Scientist: The target is bacterial ferrous iron transport protein A: MSRYRYFPLISAPPERKLRIVEVLGGHGLRKRLFDLGFHKGDEIILDARGLLRGPILVRSVSSDTVVAIGRGIAQKIMVEIISDEE

The starting binder is a 91-residue minibinder: SNEVVVIKVKKGKKKVKVEREGSVMRFTLKTKDAIVVAIADVKKLEISPYVRKGGKITNDVKFLDVEEDLQDFESAKELALLLIQVLADMQ

The predicted pose of the binder on its target:
Amino acid sequence: MSRYRYFPLISAPPERKLRIVEVLGGHGLRKRLFDLGFHKGDEIILDARGLLRGPILVRSVSSDTVVAIGRGIAQKIMVEIISDEE
Amino acid sequence: SNEVVVIKVKKGKKKVKVEREGSVMRFTLKTKDAIVVAIADVKKLEISPYVRKGGKITNDVKFLDVEEDLQDFESAKELALLLIQVLADMQ
Repeated sequence: MSRYRYFPLISAPPERKLRIVEVLGGHGLRKRLFDLGFHKGDEIILDARGLLRGPILVRSVSSDTVVAIGRGIAQKIMVEIISDEE
Repeated sequence: SNEVVVIKVKKGKKKVKVEREGSVMRFTLKTKDAIVVAIADVKKLEISPYVRKGGKITNDVKFLDVEEDLQDFESAKELALLLIQVLADMQ
């Protein structure tokens, strides 16, 4: 299995473009995320305020949809940083 | 009770009016062009953000499993203020 540097969304730096690599929950969590327009491979941006301990606010790169995600769920969404320098 | 909380947004410091009645808190930030509101209810575990601009109301924020953050006034206030900041910065 080839692994990139990826980590749970709750630990992601703010103002960085991220890609959803994996969702570690059951089928129900994946369906809830799918219904919100969030699936494996999607690009999102973490809220610029990223300093709060509470929920994580993210935006979809494609739609500018804002979603507030609870900490428990944010631990189950694995992301990687997308570099634009390459 | 009524209070004012100062938050930092991209355009500087802004005042948020916080009004509490019973289990409900109403957060209001007024800008030149818009009014950004969040209404949190710690009994119902609900929060309703919206923006009023030019007579139009938008409420396109979605939520995924934030009920833990709505179980007490301190946590609900933190979420509401974060939402107000993000929505204000988008205006």

Where does it sit?

Colleague: Binder residues 62 to 64 form a strand that pairs with the target's backbone at V66, A68 and G70, placing binder L64 against the target's helices. The binder's second helix covers target D47, R49, P55 and L57. All structures and binding effects here are computed predictions, not laboratory measurements.

Scientist: Binder D69, in the first helix, touches target P55. What does D69->Y do?

Colleague: Computed binding goes up, and this becomes the parent sequence. Tyrosine lies against target R53, G54, P55 and G70 and hydrogen-bonds to R71's backbone. Its broad ring probably suits the exposed backbone of these glycine-containing loops.

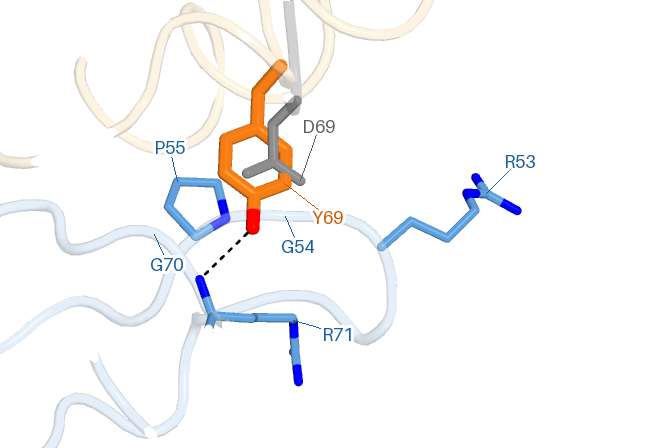
D69->Y beside target R53, G54, P55, G70 and R71, with the old side chain gray, the new orange and target residues blue. Dashes in these pictures mark polar contacts in a single prediction; the text goes by what most predictions agree on, which may be fewer bonds.

Scientist: And Q85->K, where the binder's glutamine rests against target R49?

Colleague: Predicted binding holds level, so the parent stays. Lysine finds no lasting partner, suggesting the glutamine's contact contributes little.

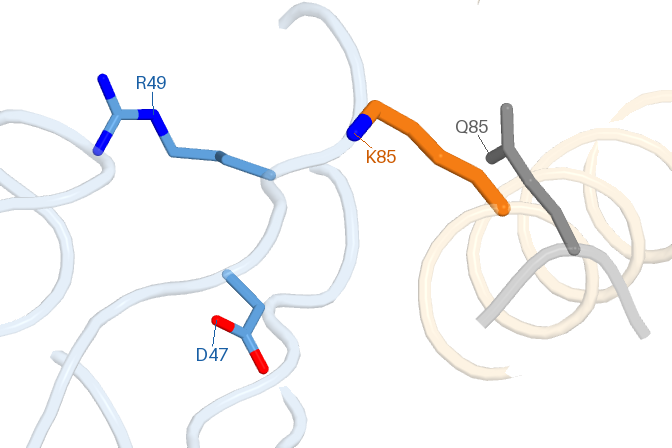
Q85->K near target D47 and R49.

Scientist: Consider D60->F + K62->E + F63->L + Y69->V. Binder D60 and K62 pair with the target strand, K62 also touches target L36 and T65, F63 meets target A68, and Y69 covers the loops.

Colleague: No real change is expected. The backbone bonds survive, as they need no particular side chain. L63 only grazes target A68, and V69 keeps just P55. The contacts don't explain why losing tyrosine costs nothing here.

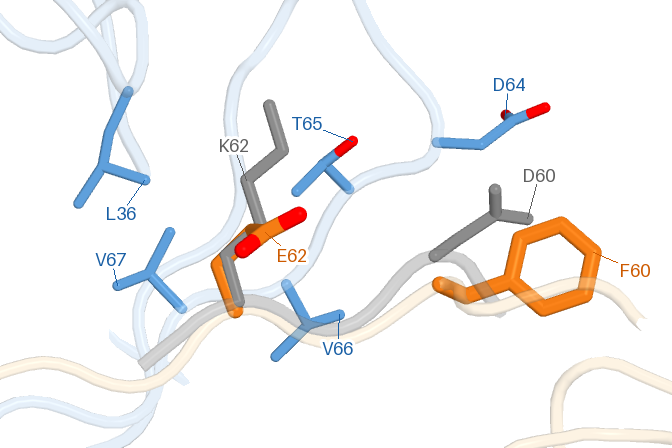
K62->E and D60->F near target L36 and D64 to V67.

Scientist: What about S48->K + D60->N + L64->I + Q85->S? Binder S48 makes no contact, D60 bonds to target V66, L64 nestles among target R32, L33, L36 and I73, and Q85 touches target R49.

Colleague: Computed binding is much the same. Isoleucine keeps leucine's partners and adds target I69, so another branched hydrophobe seems acceptable. N60 retains the backbone bond, while K48 and S85 stay clear of the target.

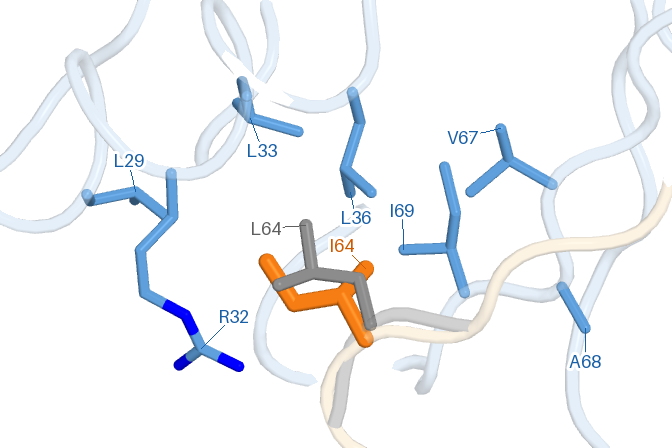
L64->I among target R32, L33, L36 and I69.

Scientist: Take L64->M + Y69->N + L82->E + L83->G. Binder L64 fills that pocket, Y69 covers the loops, L82 contacts target R49, G50 and L57, and L83 brushes L57.

Colleague: This is expected to hurt badly, and no reliable bound arrangement emerges. Several hydrophobic contacts change together, and glycine may destabilize the helix, so no single mutation can be blamed.

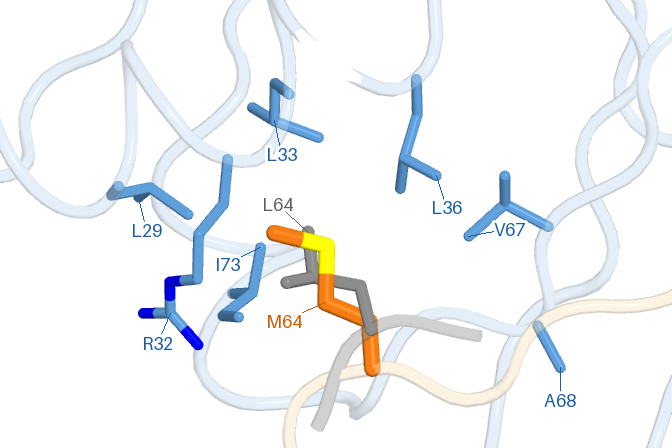
L64->M among target R32, L33, L36 and I73.

Scientist: How does F63->L + E78->Q + V86->E + D89->Q fare? Binder F63 meets target A68, E78 grazes L51, V86 touches target V66, and D89 forms a salt bridge with R49.

Colleague: It is predicted to be neutral. The salt bridge disappears, E86 sits near the like-charged target D47, and L63 and Q78 make only light contact. Water may soften those charge effects.

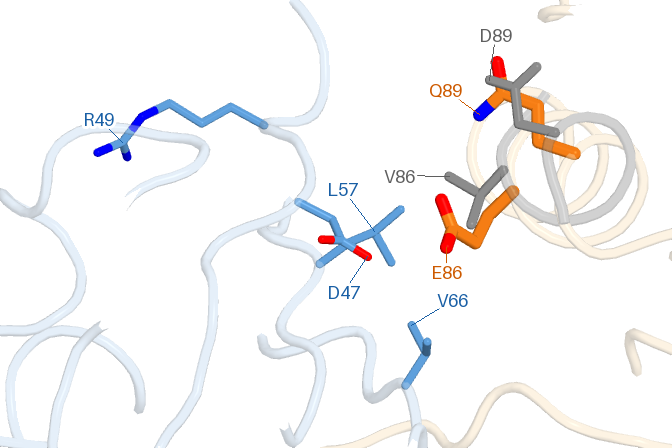
V86->E and D89->Q near target D47, R49, L57 and V66.

Scientist: And L64->K + V66->S + E78->K + L79->H? Binder L64 occupies the pocket, binder V66 touches target P55 and A68, E78 skims L51, and L79 rests on P55.

Colleague: Computed binding falls sharply, leaving no trustworthy complex. Lysine in a largely hydrophobic pocket beside target R32 is a plausible cause, but positions 66 and 79 turn polar too.

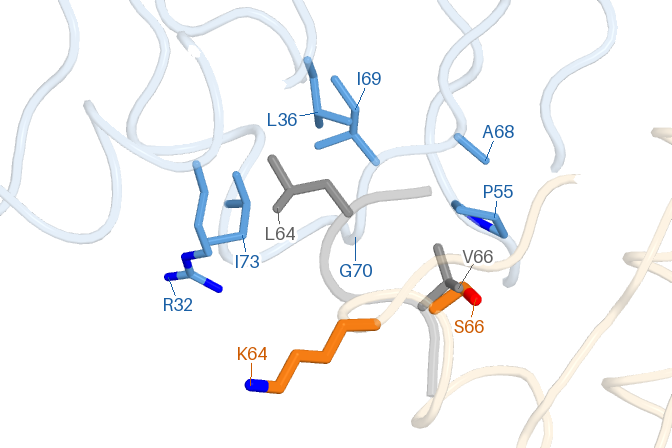
L64->K and V66->S laid onto the parent's pose, near target R32, L36, P55, A68 and I73.

Scientist: What of L82->N alone, replacing the leucine against target R49, G50 and L57?

Colleague: Expected binding hardly moves. Asparagine gives up G50 and L57 but hydrogen-bonds to R49's backbone, perhaps an even trade.

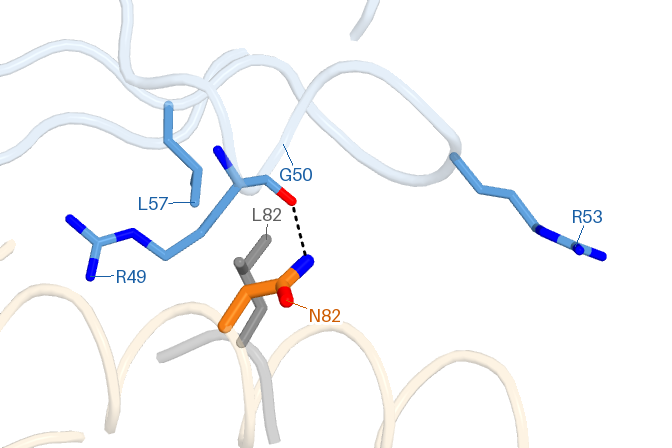
L82->N near target R49, G50, R53 and L57.

Scientist: Binder E78 only brushes target L51. Does E78->D matter?

Colleague: Not to computed binding. The shorter aspartate loses that contact, which was probably marginal.

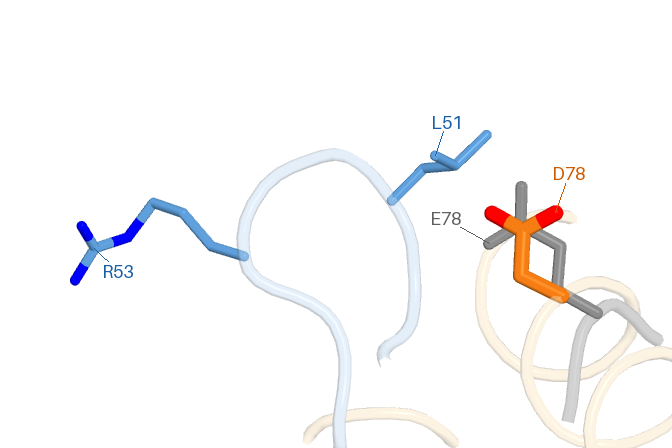
E78->D near target L51 and R53.

Scientist: And L79->V, where the leucine leans on target P55?

Colleague: The prediction is essentially unchanged. Valine still reaches P55, apparently doing the same job.

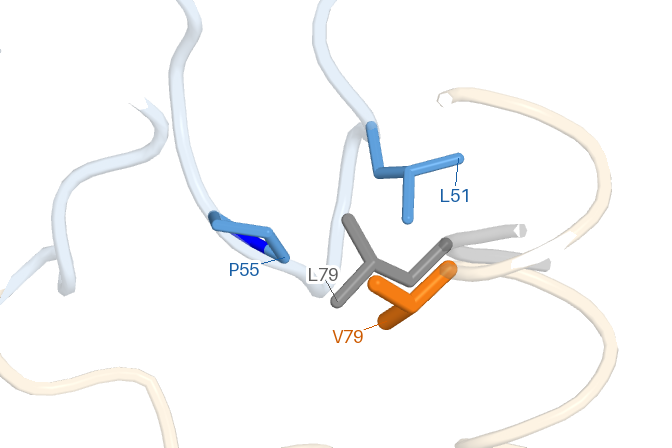
L79->V near target L51 and P55.

Scientist: Consider V9->T + K53->R + L79->F + M90->R. Binder V9 and K53 have no stable target partners, L79 touches target P55, and M90 lies against target D64 and V66.

Colleague: The combination is expected to help and becomes the parent sequence. F79 spans target P55 and A68. R90 keeps V66 and gains a salt bridge and a hydrogen bond to the backbone of D64, despite target R59 nearby. Binder K10 pairs with target E15, while T9 and R53 remain uninvolved. Fuller packing or charge pairing could explain the gain, but neither is isolated.

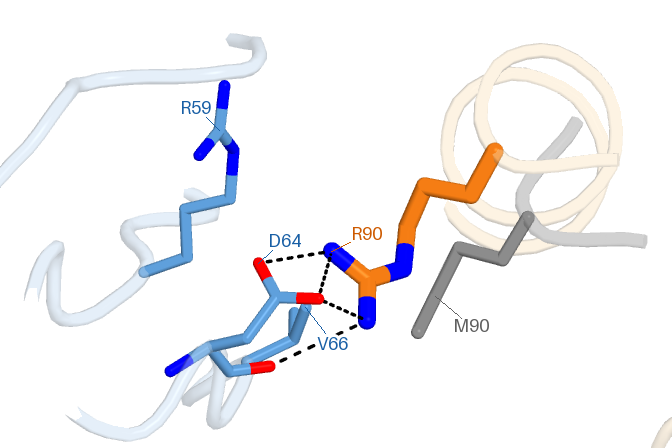
M90->R near target R59, D64 and V66.

Scientist: What happens with F63->G + Y69->E + F79->Y + L83->I? Binder F63 and F79 touch target A68, Y69 and F79 touch P55, and L83 meets L57.

Colleague: Computed binding drops steeply, with no dependable placement of the binder. Glycine could loosen the pairing strand, while glutamate and tyrosine's hydroxyl bring polar groups to a nonpolar patch. Their shares are unknown.

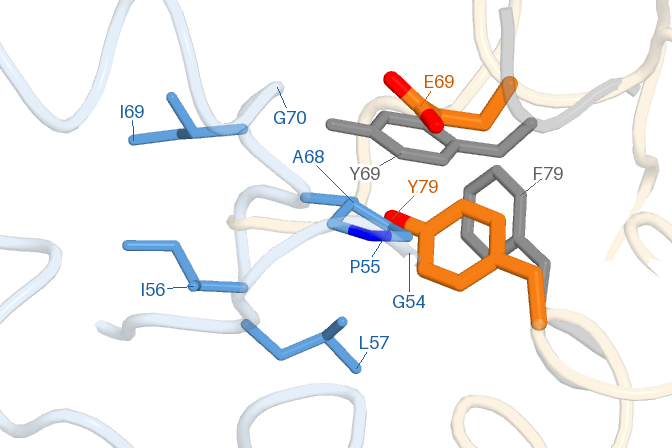
Y69->E and F79->Y laid onto the parent's pose, near target G54, P55, L57, A68 and G70.

Scientist: And K10->L + D60->E + Y69->R + L82->I? Binder K10 pairs with target E15, D60 skims the target strand, Y69 covers the loops, and L82 contacts target A48 to G50 and L57.

Colleague: These are expected to hurt. The E15 bridge goes, and E60 remains peripheral. R69 touches target G54 and bonds to R53's backbone but loses P55, G70 and R71. Binder positions 82, 83 and 86 all leave target L57. Thinner hydrophobic coverage may be responsible.

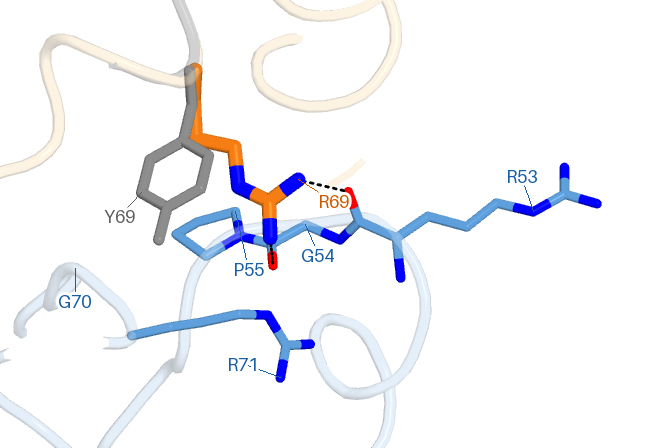
Y69->R near target R53, G54, P55, G70 and R71.

Scientist: What about F63->M, swapping the ring against target A68?

Colleague: Predicted binding stays about level. Methionine makes only glancing contact with A68, so the ring seems dispensable.

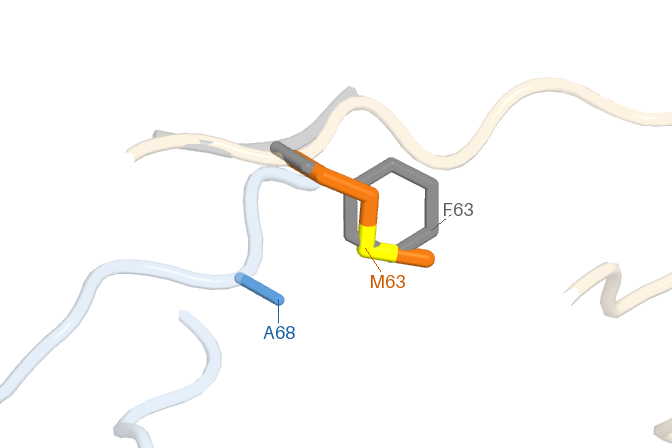
F63->M beside target A68.

Scientist: Take R20->K + D60->N + D65->G + R90->Q. Binder R20 makes no contact, D60 skims the target strand, D65 touches target I73, and R90 bridges to target D64.

Colleague: Little difference is computed. N60 bonds to target V66's backbone, G65 and Q90 make faint contacts, and K20 makes none. The D64 salt bridge therefore looks nonessential.

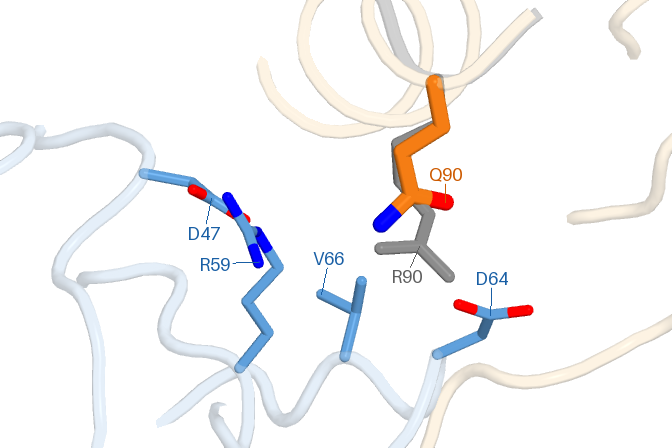
R90->Q near target D47, R59, D64 and V66.

Scientist: How about V66->A + E78->R + L82->I + R90->M? Binder V66 touches target A68 and I69, E78 grazes target R53, L82 covers A48 to G50 and L57, and R90 pairs with D64.

Colleague: It is expected neither to help nor to hurt. A66 keeps target A68, R78 bonds to target R53's backbone despite their like charges, I82 touches R49 and P55, and M90 rests against D64 and V66. The E15 bridge vanishes, while binder D65 forms one with target R32. Gains may offset losses.

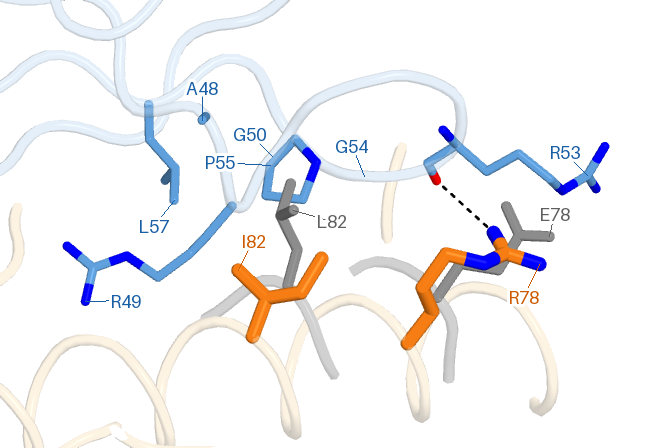
L82->I and E78->R near target R49, R53, P55 and L57.

Scientist: And K10->R + K62->Q + F63->D + E78->Q? Binder K10 pairs with target E15, K62 joins the target strand and touches L36, F63 meets A68, and E78 brushes target R53.

Colleague: Computed binding goes down a long way. Q62 keeps its contacts, R10 and Q78 have none that last, and D63 only skims target V67 and A68. Aspartate is my suspect, since it is charged and a poor strand former, and the other positions or their contacts have tolerated change. It is never tried alone, though.

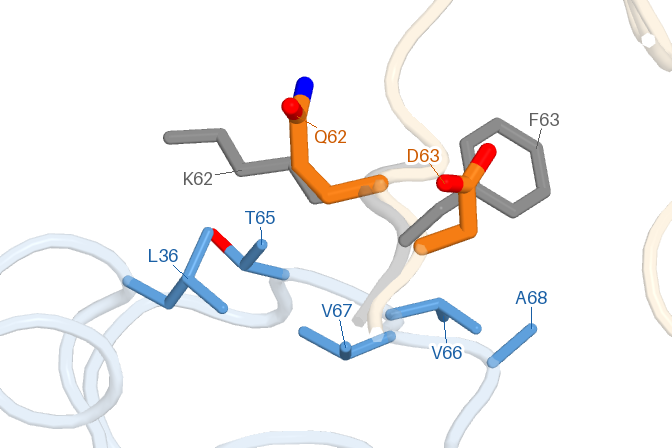
K62->Q and F63->D near target L36 and T65 to A68.

Scientist: Which design comes out best overall?

Colleague: The one carrying D69->Y plus V9->T + K53->R + L79->F + M90->R, with a confidently modelled interface and better predicted binding than the start: SNEVVVIKTKKGKKKVKVEREGSVMRFTLKTKDAIVVAIADVKKLEISPYVRRGGKITNDVKFLDVEEYLQDFESAKEFALLLIQVLADRQ

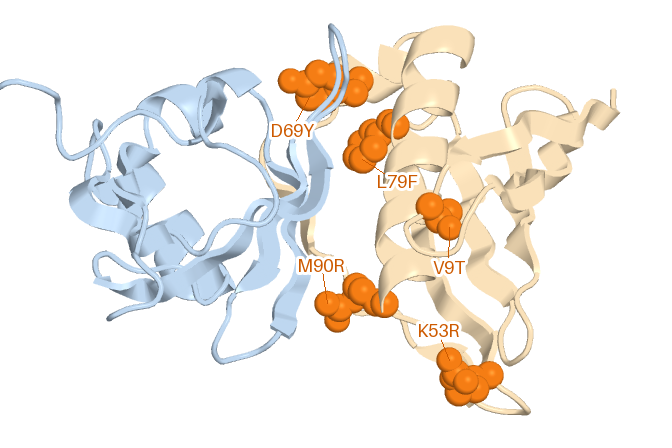
The final complex, with the target pale blue, the binder pale orange and side chains that differ from the start as orange spheres.

Scientist: So what does this target want from a binder?

Colleague: The predictions favor a strand paired with target V66 to G70, flanked by hydrophobic side chains. Binder position 64 suits leucine or isoleucine against target L33, L36 and I73. Position 63 accepts phenylalanine, leucine or methionine.

Tyrosine at 69, over target G54, P55 and G70, is the only mutation predicted to help on its own. Phenylalanine at 79 and arginine at 90 arrive together in an improved design, though the arginine appears replaceable. Hydrophobic cover of target L57 from positions 82, 83 and 86 seems worth keeping, even if single positions tolerate polar residues. Positions 60, 78 and 85 are permissive, and no individual salt bridge looks essential.

The predictions argue against glycine or aspartate at 63, lysine at 64, charge at 69, and stripping several hydrophobic contacts at once. These warnings rest largely on combined mutations, so they apply more firmly to the pattern than to any one residue.